The target is Excinuclease ABC subunit A: MYDAHAAIERGLSEGILDGSVSFYFGDSEHPEVLEKMGPVQSNKKTNAFNKTDAEACEWAFLGAMKALQARAKQAGANAVINIKSNYRNKEVSDNNRFECGAGTLMAGTAIKGTLAKIR

The starting binder is a nanobody, numbered sequentially along its chain: EVQLVESGGGQVETGGSLRLSCQASGSLSSLRLMAWFRQRPGKEREFVATIRMRDDETTYGSSVKGRFTISRDNAKSTVYLQMNSLKPEDTAVYYCYAYDNGPTSWGQGTQVTVSS

Here is the predicted structure of the unmutated complex.
Amino acid sequence: MYDAHAAIERGLSEGILDGSVSFYFGDSEHPEVLEKMGPVQSNKKTNAFNKTDAEACEWAFLGAMKALQARAKQAGANAVINIKSNYRNKEVSDNNRFECGAGTLMAGTAIKGTLAKIR
Amino acid sequence: EVQLVESGGGQVETGGSLRLSCQASGSLSSLRLMAWFRQRPGKEREFVATIRMRDDETTYGSSVKGRFTISRDNAKSTVYLQMNSLKPEDTAVYYCYAYDNGPTSWGQGTQVTVSS
Repeated sequence: MYDAHAAIERGLSEGILDGSVSFYFGDSEHPEVLEKMGPVQSNKKTNAFNKTDAEACEWAFLGAMKALQARAKQAGANAVINIKSNYRNKEVSDNNRFECGAGTLMAGTAIKGTLAKIR
Repeated sequence: EVQLVESGGGQVETGGSLRLSCQASGSLSSLRLMAWFRQRPGKEREFVATIRMRDDETTYGSSVKGRFTISRDNAKSTVYLQMNSLKPEDTAVYYCYAYDNGPTSWGQGTQVTVSS
């Protein structure tokens, strides 16, 4: 398990994430949901060669989060709520961490949640 | 939920300086990251600067690097954006942003206008 919030910090600092979409993991408290706009998921892999496991997993995760951000913006949502890991089709819900598999050549993660408009 | 209030915006001539302030309703040390974003006329909101609360690591958008400086004062629960060598292209509404393990907060924005 890897720190989701540290990864999001990096995504914001590097402009990968633009802050227009809020991400709420697990059962974390979020503002009132005005409209649920359906499920969303993204599975991403990245090259792990010459990277630490944590570095490779962070990049795979940020790729997935960027995809969720794009999907949210496309749908007119401002948030993704109830985010959880779905790596290898095993759901893991954690408010602060994500699951990622890192091998010698590739790292991969799978992230799912619900698109929403929140207050 | 942290509340954020920006101040310090206004009109300034090209080459001038302004300092924006963002006062938070709670301790800055309890947050993960604070940032400034801006929205220029007819453009999408864009990243300007970030400061990571645990170690003060900062990052800057390429168009402002070397001219803008983000900083903070924990005692006043305030984050600053020092803007030097301002250009007409810096004209925008500037927003303060806070990130804390999921919850995000935005200020109402403060207008900065840089005249020729």

Every structure and binding outcome here is computed, and none is measured.

## Variant 1: L33Y

In the starting design, our first baseline, binder Leu33 in CDR1 rests against target Glu9. Replacing it with tyrosine is computed to be strongly unfavorable. No reliable pose emerges, so there are no contacts to explain why the larger ring fares badly in this setting.

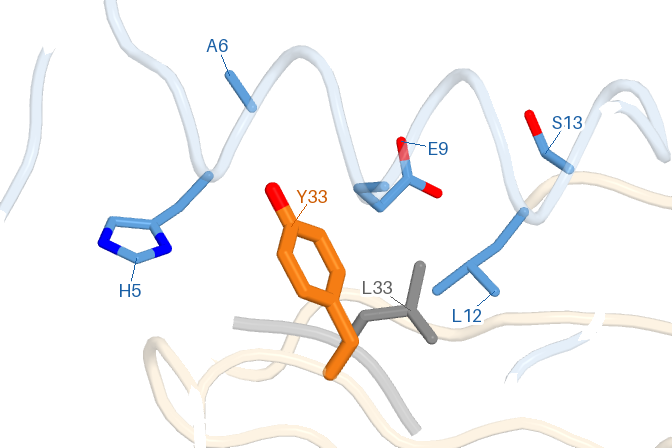
L33Y with target His5, Glu9, Leu12 and Ser13, showing the old side chain in gray, the new one in orange and target residues in blue. These views use one predicted model apiece and draw its polar contacts as dashes; only those that persist from model to model count as bonds in the text.

## Variant 2: R32I

Binder Arg32 forms salt bridges with target Asp3 and Glu9 and leans on His5. With isoleucine in its place, computed binding goes down sharply, and the binder's placement is uncertain. A short hydrophobic side chain cannot pair with either acid, which is the likely cause.

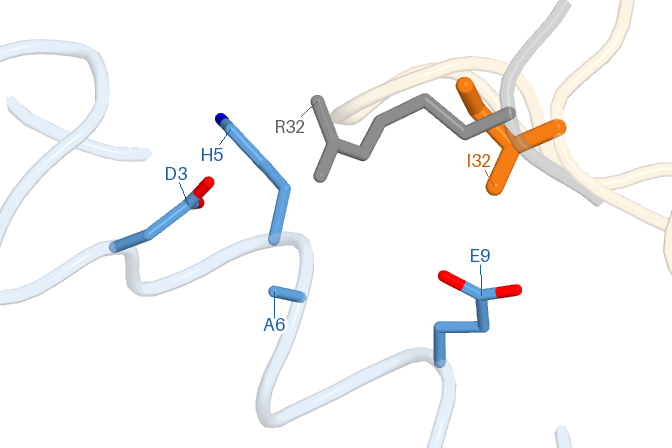
R32I beside target Asp3, His5 and Glu9.

## Variant 3: R32K

Lysine keeps the positive charge that binder Arg32 presents to target Asp3 and Glu9. The mutation is computed to be unfavorable, though less so than isoleucine, and yields no dependable pose. Charge probably supplies only part of what is needed, since lysine lacks arginine's reach and its flat, hydrogen-bonding guanidinium group.

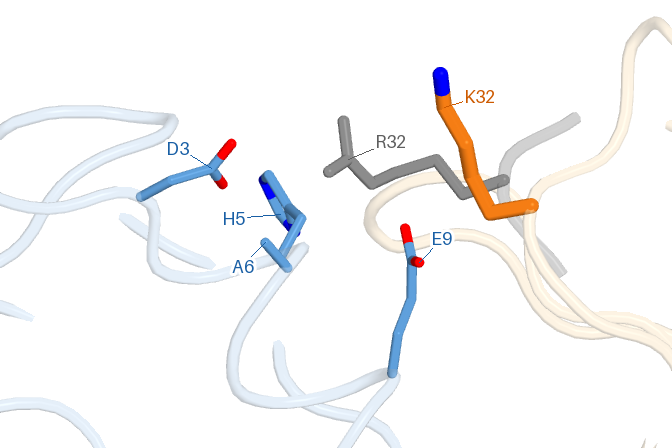
R32K near target Asp3, His5 and Glu9.

## Variant 4: R32E

Glutamate reverses the charge of binder Arg32, the partner of target Asp3 and Glu9. The modelled interface deteriorates greatly, leaving no clear pose. Repulsion between acids is a plausible reason. Taken together, the three substitutions suggest that both the charge and the shape of arginine matter.

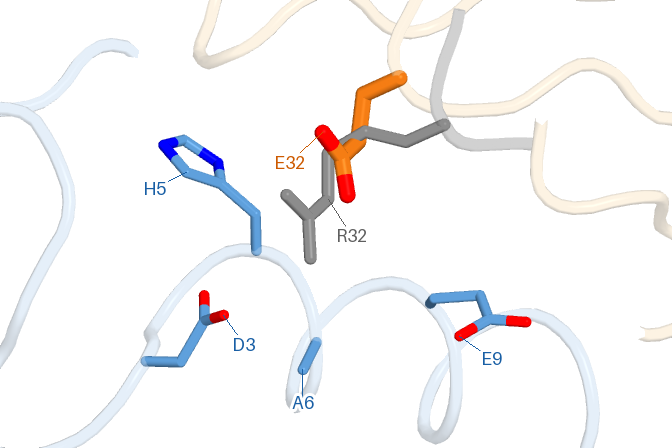
R32E with target Asp3, His5 and Glu9.

## Variant 5: P103D

Binder Pro103 in CDR3, which lies against target Tyr24, becomes aspartate. Computed binding is about unchanged, and the baseline keeps proline. Asp103 only grazes target Tyr24 and Glu29, so this design appears able to spare the proline contact.

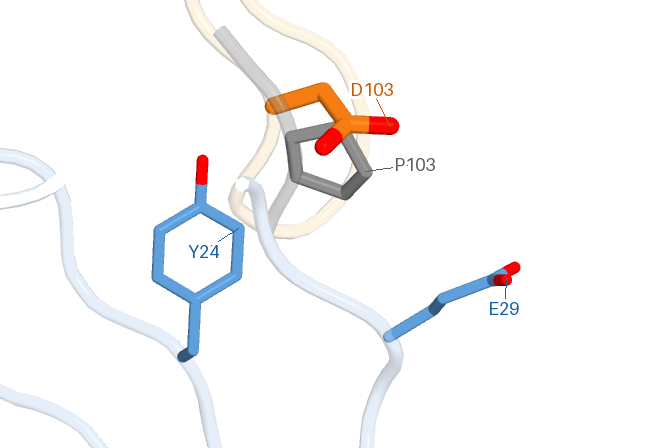
P103D beside target Tyr24 and Glu29.

## Variant 6: Y97W

Binder Tyr97 in CDR3 packs against target Leu12 in a helix and Gly19 in a loop. Enlarging it to tryptophan is computed to be very unfavorable. The complex cannot be placed with confidence, but the double ring may be too bulky for the space by these residues.

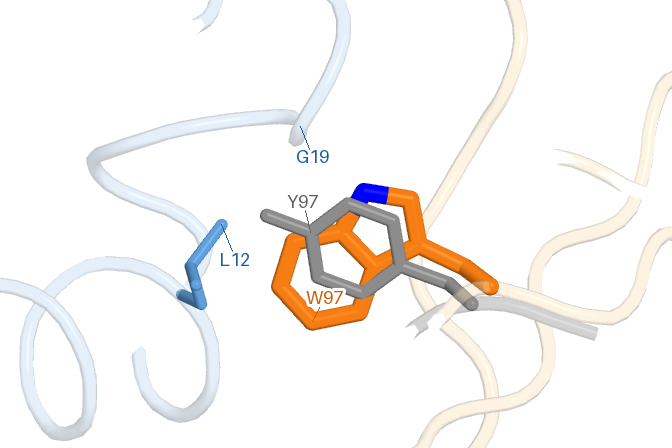
Y97W with target Leu12 and Gly19.

## Variant 7: G102W

Binder Gly102, which only brushes target His5, Phe23 and Tyr24, becomes tryptophan. Computed binding stays roughly level, so glycine remains. Trp102 lies along the target strand at Ser22, Phe23 and Tyr24 and hydrogen bonds to the Phe23 backbone, while binder Asn101 gains a hydrogen bond to target His5. However, binder Pro103 loses its packing with target Tyr24, and binder Thr104 its hydrogen bond to target Ser22. The gains and losses probably cancel.

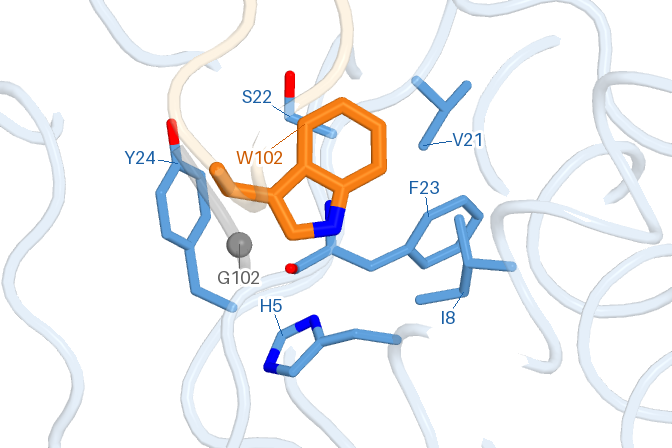
G102W alongside target His5, Ser22, Phe23 and Tyr24.

## Variant 8: Y97V

Valine replaces the ring of binder Tyr97 that meets target Leu12 and Gly19. Computed binding goes down, although less than with tryptophan, and the pose is unresolved. Valine is hydrophobic but may be too short to reach both partners.

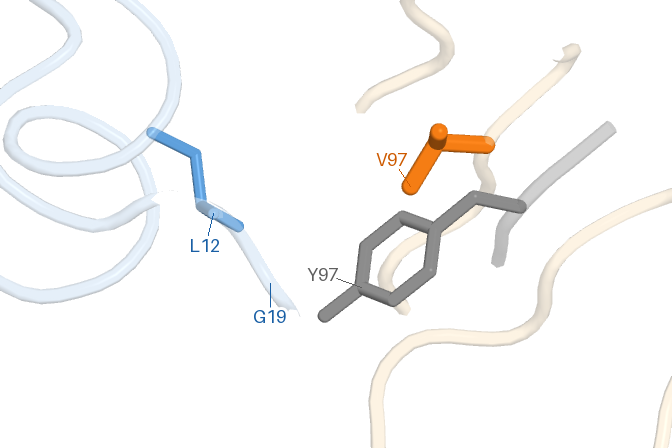
Y97V near target Leu12 and Gly19.

## Variant 9: Y99R

Binder Tyr99 in CDR3 hydrogen bonds to target His5 and covers His5, Ile8 and Leu12 on one face of the helix. With arginine there, the modelled interface deteriorates severely and no trustworthy pose remains. The likely cost is trading an aromatic ring for a charge on a largely hydrophobic patch.

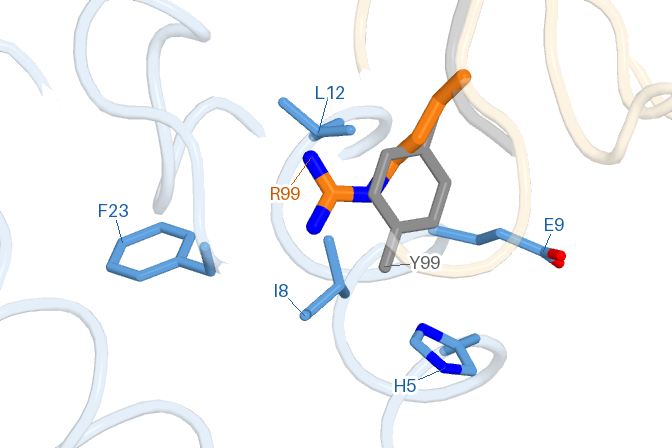
Y99R, overlaid on the baseline pose, with target His5, Ile8 and Leu12.

## Variant 10: Y97F

Phenylalanine removes only the hydroxyl from binder Tyr97, the neighbor of target Leu12 and Gly19. The modelled interface improves, and this variant becomes the baseline. Phe97 keeps both contacts, while binder Arg32 loses its salt bridge to target Asp3, so the contacts do not explain the gain. A single six-membered ring seems to fit this spot, perhaps with a lower cost of shedding water when it lacks the hydroxyl.

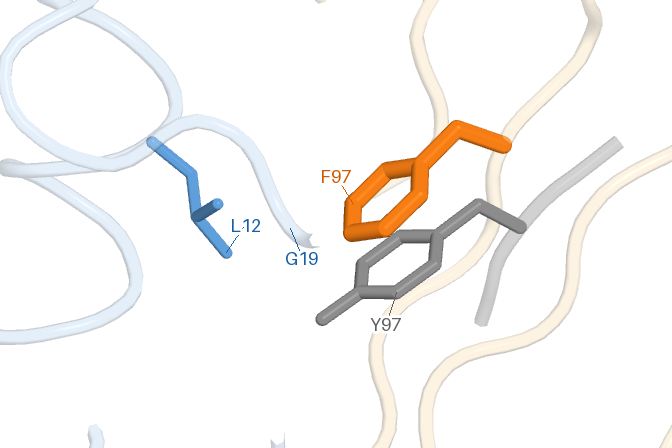
Y97F beside target Leu12 and Gly19.

## Variant 11: L33H

In the new baseline, binder Leu33 touches target Leu12 as well as Glu9. Changing it to histidine sends computed binding far down, with no settled pose. The polar imidazole may be a poor partner for the target's leucine.

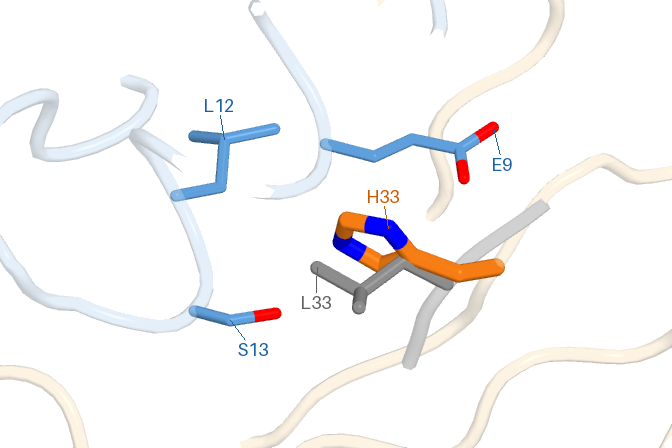
L33H with target Glu9, Leu12 and Ser13.

## Variant 12: L33A+F97K+Y99Q+N101Y

These mutations replace binder Leu33, Phe97 and Tyr99, which all touch target Leu12, and binder Asn101, which touches target His5. The combination is computed to be highly unfavorable and gives no reliable pose. Stripping the hydrophobic cover from target Leu12 is a likely reason, though no single mutation can be blamed.

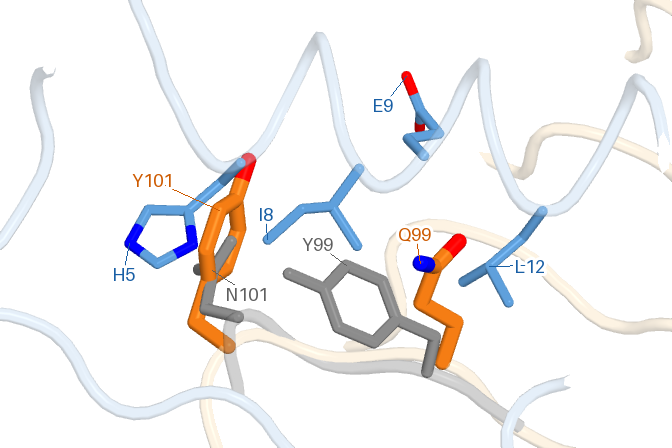
Y99Q+N101Y, overlaid on the baseline pose, with target His5, Ile8, Glu9 and Leu12.

## Variant 13: R52Y+N101G+G102V+P103W

Binder Arg52 in CDR2 rests on target Glu9, and binder Asn101 on target His5, while binder Gly102 and Pro103 skim the strand around target Tyr24. When all four change, the modelled interface deteriorates greatly. With the pose uncertain, either the loss of a positive charge near target Glu9 or a reshaped CDR3 could be responsible.

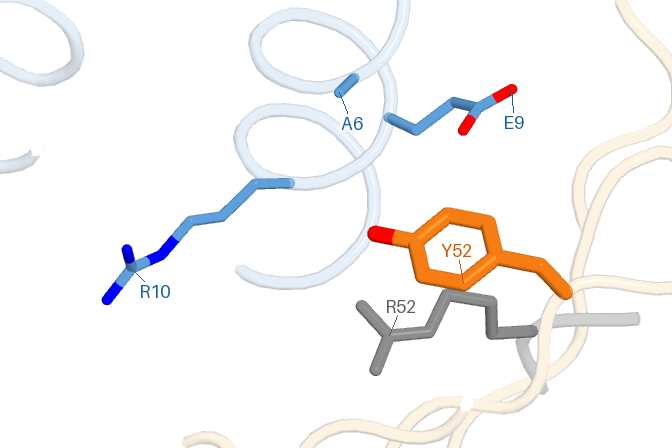
R52Y near target Ala6, Glu9 and Arg10.

## Variant 14: L33D+T50E+Y99R+G102D

Charged residues replace binder Leu33, Thr50 and Tyr99, which contact the target helix from His5 to Ser13, and binder Gly102 beside the target strand. Computed binding goes down steeply, and no clear pose is found. Y99R was already very unfavorable alone, and new acids near target Glu9 may add repulsion.

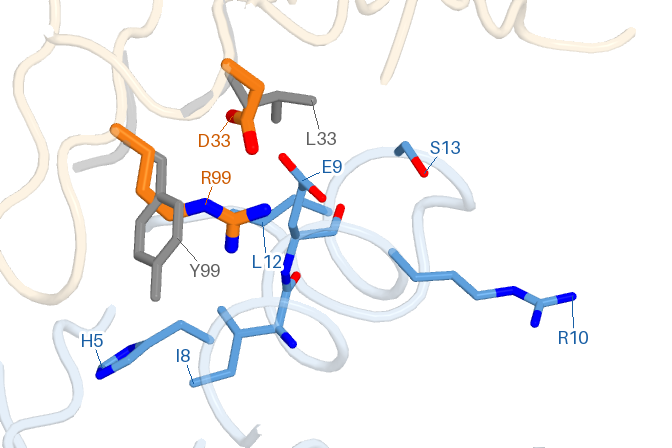
Y99R+L33D, overlaid on the baseline pose, with target His5, Ile8, Glu9 and Leu12.

## Variant 15: L33Y

Tyrosine again replaces binder Leu33, which touches target Glu9 and Leu12, this time with Phe97 in the binder. Computed binding is essentially unchanged, and the baseline keeps leucine. Tyr33 holds both contacts and hydrogen bonds to target Ser13, and binder Tyr99 gains packing with target His5. Binder Thr50 and Thr59 lose their hold on target Ser13, probably offsetting those gains. The contrast with variant 1 shows that a mutation's predicted effect can depend on its surroundings.

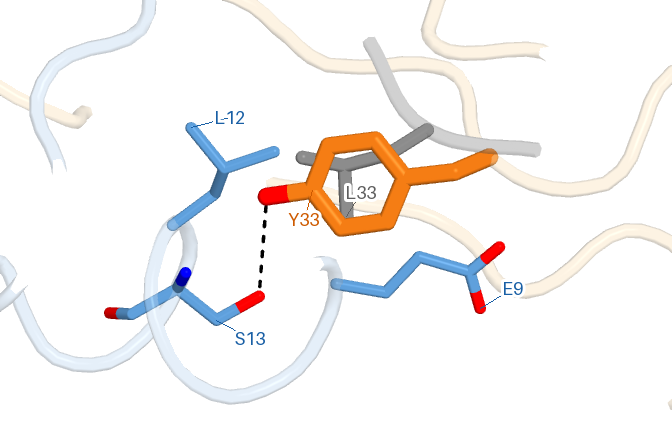
L33Y beside target Glu9, Leu12 and Ser13.

## Variant 16: L33S+T59P+Y99F+N101G

Binder Leu33 touches target Glu9 and Leu12, and binder Thr59 hydrogen bonds to the target Ser13 backbone. Binder Tyr99 and Asn101 both engage target His5. Mutating the four together is computed to be unfavorable.

Ser33 hardly reaches target Glu9, and neither Pro59 nor binder Thr50 holds target Ser13. Phe99 packs against target Ile8, Glu9 and Leu12 but cannot hydrogen bond to His5, although the Gly101 backbone now does. Thinner contact with the helix probably explains the decline, but the individual effects cannot be separated.

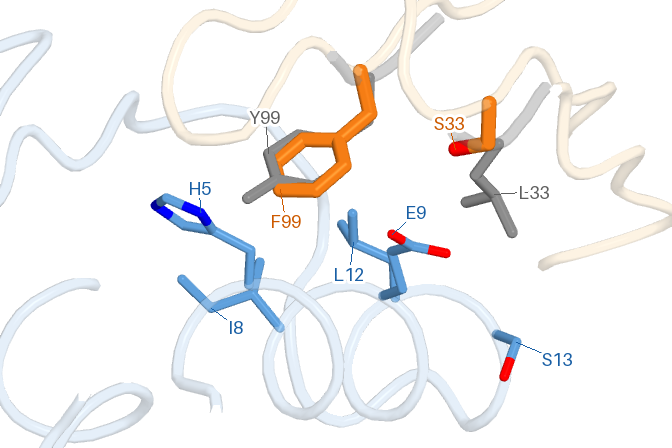
Y99F+L33S with target His5, Ile8, Glu9, Leu12 and Ser13.

## Variant 17: N101A

Binder Asn101, which sits against target His5, is trimmed to alanine. Computed binding goes up, and Ala101 joins Phe97 in the baseline. Alanine keeps the His5 contact, binder Arg32 regains its salt bridge to target Asp3, and binder Thr50 adds a hydrogen bond to target Ser13. The smaller side chain may let the binder settle better along the helix.

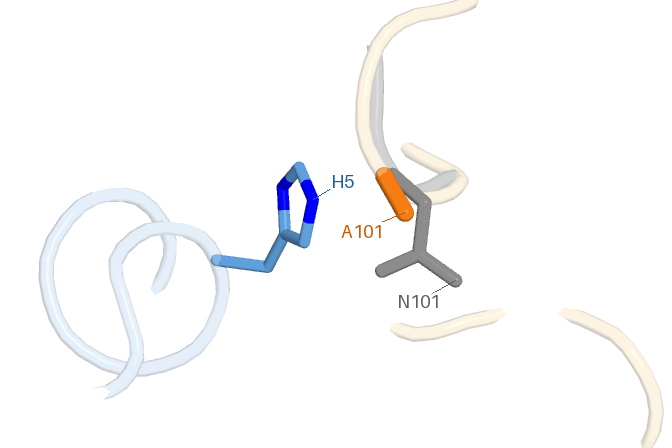
N101A next to target His5.

## Variant 18: L33Y+T50S+F97Y+T104H

Binder Leu33 touches target Glu9 and Leu12, and binder Phe97 touches target Leu12 and Gly19. Binder Thr50 and Thr104 hydrogen bond to target Ser13 and Ser22, respectively. With all four mutated, the modelled interface improves and the variant becomes the baseline, undoing Y97F.

Tyr33 and Tyr97 keep their predecessors' packing, and both Tyr33 and Ser50 hydrogen bond to target Ser13. His104 hydrogen bonds to the target Gly19 backbone and lies against Val21 and Ser22. Binder Tyr99 gains packing with target His5, whereas binder Phe37 leaves target Asp18 and binder Thr59 loses its bond to the target Ser13 backbone. The smaller Ser50 may make room for Tyr33, and His104 may extend the contact surface, but the credit belongs to the set.

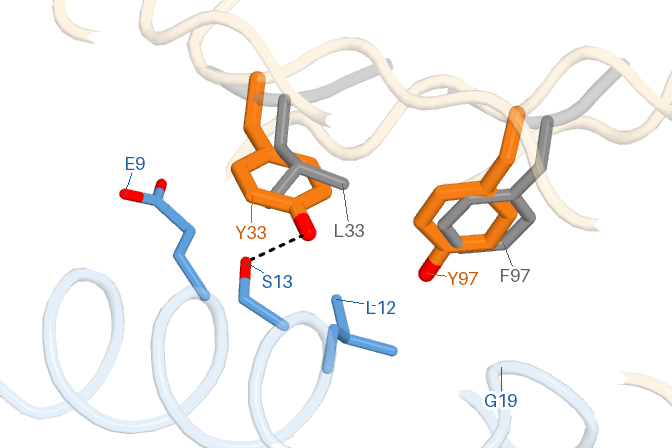
L33Y+F97Y with target Glu9, Leu12, Ser13 and Gly19.

## Variant 19: P103A

Alanine replaces binder Pro103, which rests on target Tyr24 in this baseline. The mutation is computed to be strongly unfavorable, so proline stays. Ala103 scarcely meets Tyr24, and binder Tyr97, Ala101 and His104 lose packing with target Gly19, His5 and Val21, respectively, though His104 gains a hydrogen bond to the Val21 backbone. Proline's rigidity may support this version of CDR3. Since P103D was neutral in the starting design, that need probably depends on the surrounding sequence or on the replacement.

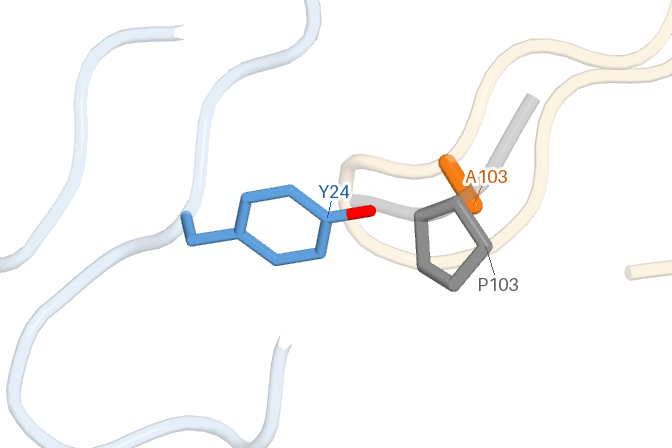
P103A beside target Tyr24.

## What the predictions favor

The best design is variant 18, which carries L33Y+T50S+N101A+T104H relative to the start. Its computed binding is far better than the starting design's, and its interface is predicted with confidence.

Its sequence is: EVQLVESGGGQVETGGSLRLSCQASGSLSSLRYMAWFRQRPGKEREFVASIRMRDDETTYGSSVKGRFTISRDNAKSTVYLQMNSLKPEDTAVYYCYAYDAGPHSWGQGTQVTVSS

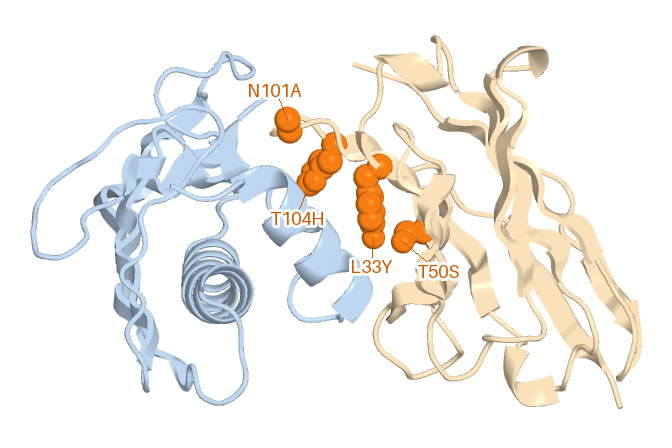
The whole final complex, with the target in pale blue, the binder in pale orange and the side chains that differ from the start as orange spheres.

The predictions favor a binder that covers the hydrophobic face of the target helix and pairs with the polar groups around it. Binder position 32 calls for arginine against target Glu9. Tyrosine suits binder position 99, where it covers target Ile8 and Leu12 and hydrogen bonds to His5. Binder position 97 needs a single aromatic ring against target Leu12 and Gly19: phenylalanine is preferred in the direct comparison, although the best design has tyrosine.

Around that core, the predictions favor a small alanine at binder position 101 against target His5, and proline at 103 against target Tyr24. Binder Tyr33, Ser50 and His104 are supported as a set with Tyr97, the first two bonding to target Ser13 and the histidine reaching the adjacent loop and strand.

The changes to avoid, by these predictions, are replacing binder Arg32, making position 97 much larger or smaller, and putting charged or strongly polar side chains over target Ile8 and Leu12. Outcomes at binder positions 33 and 103 differ between baselines, so mutations there need checking again whenever their neighbors change.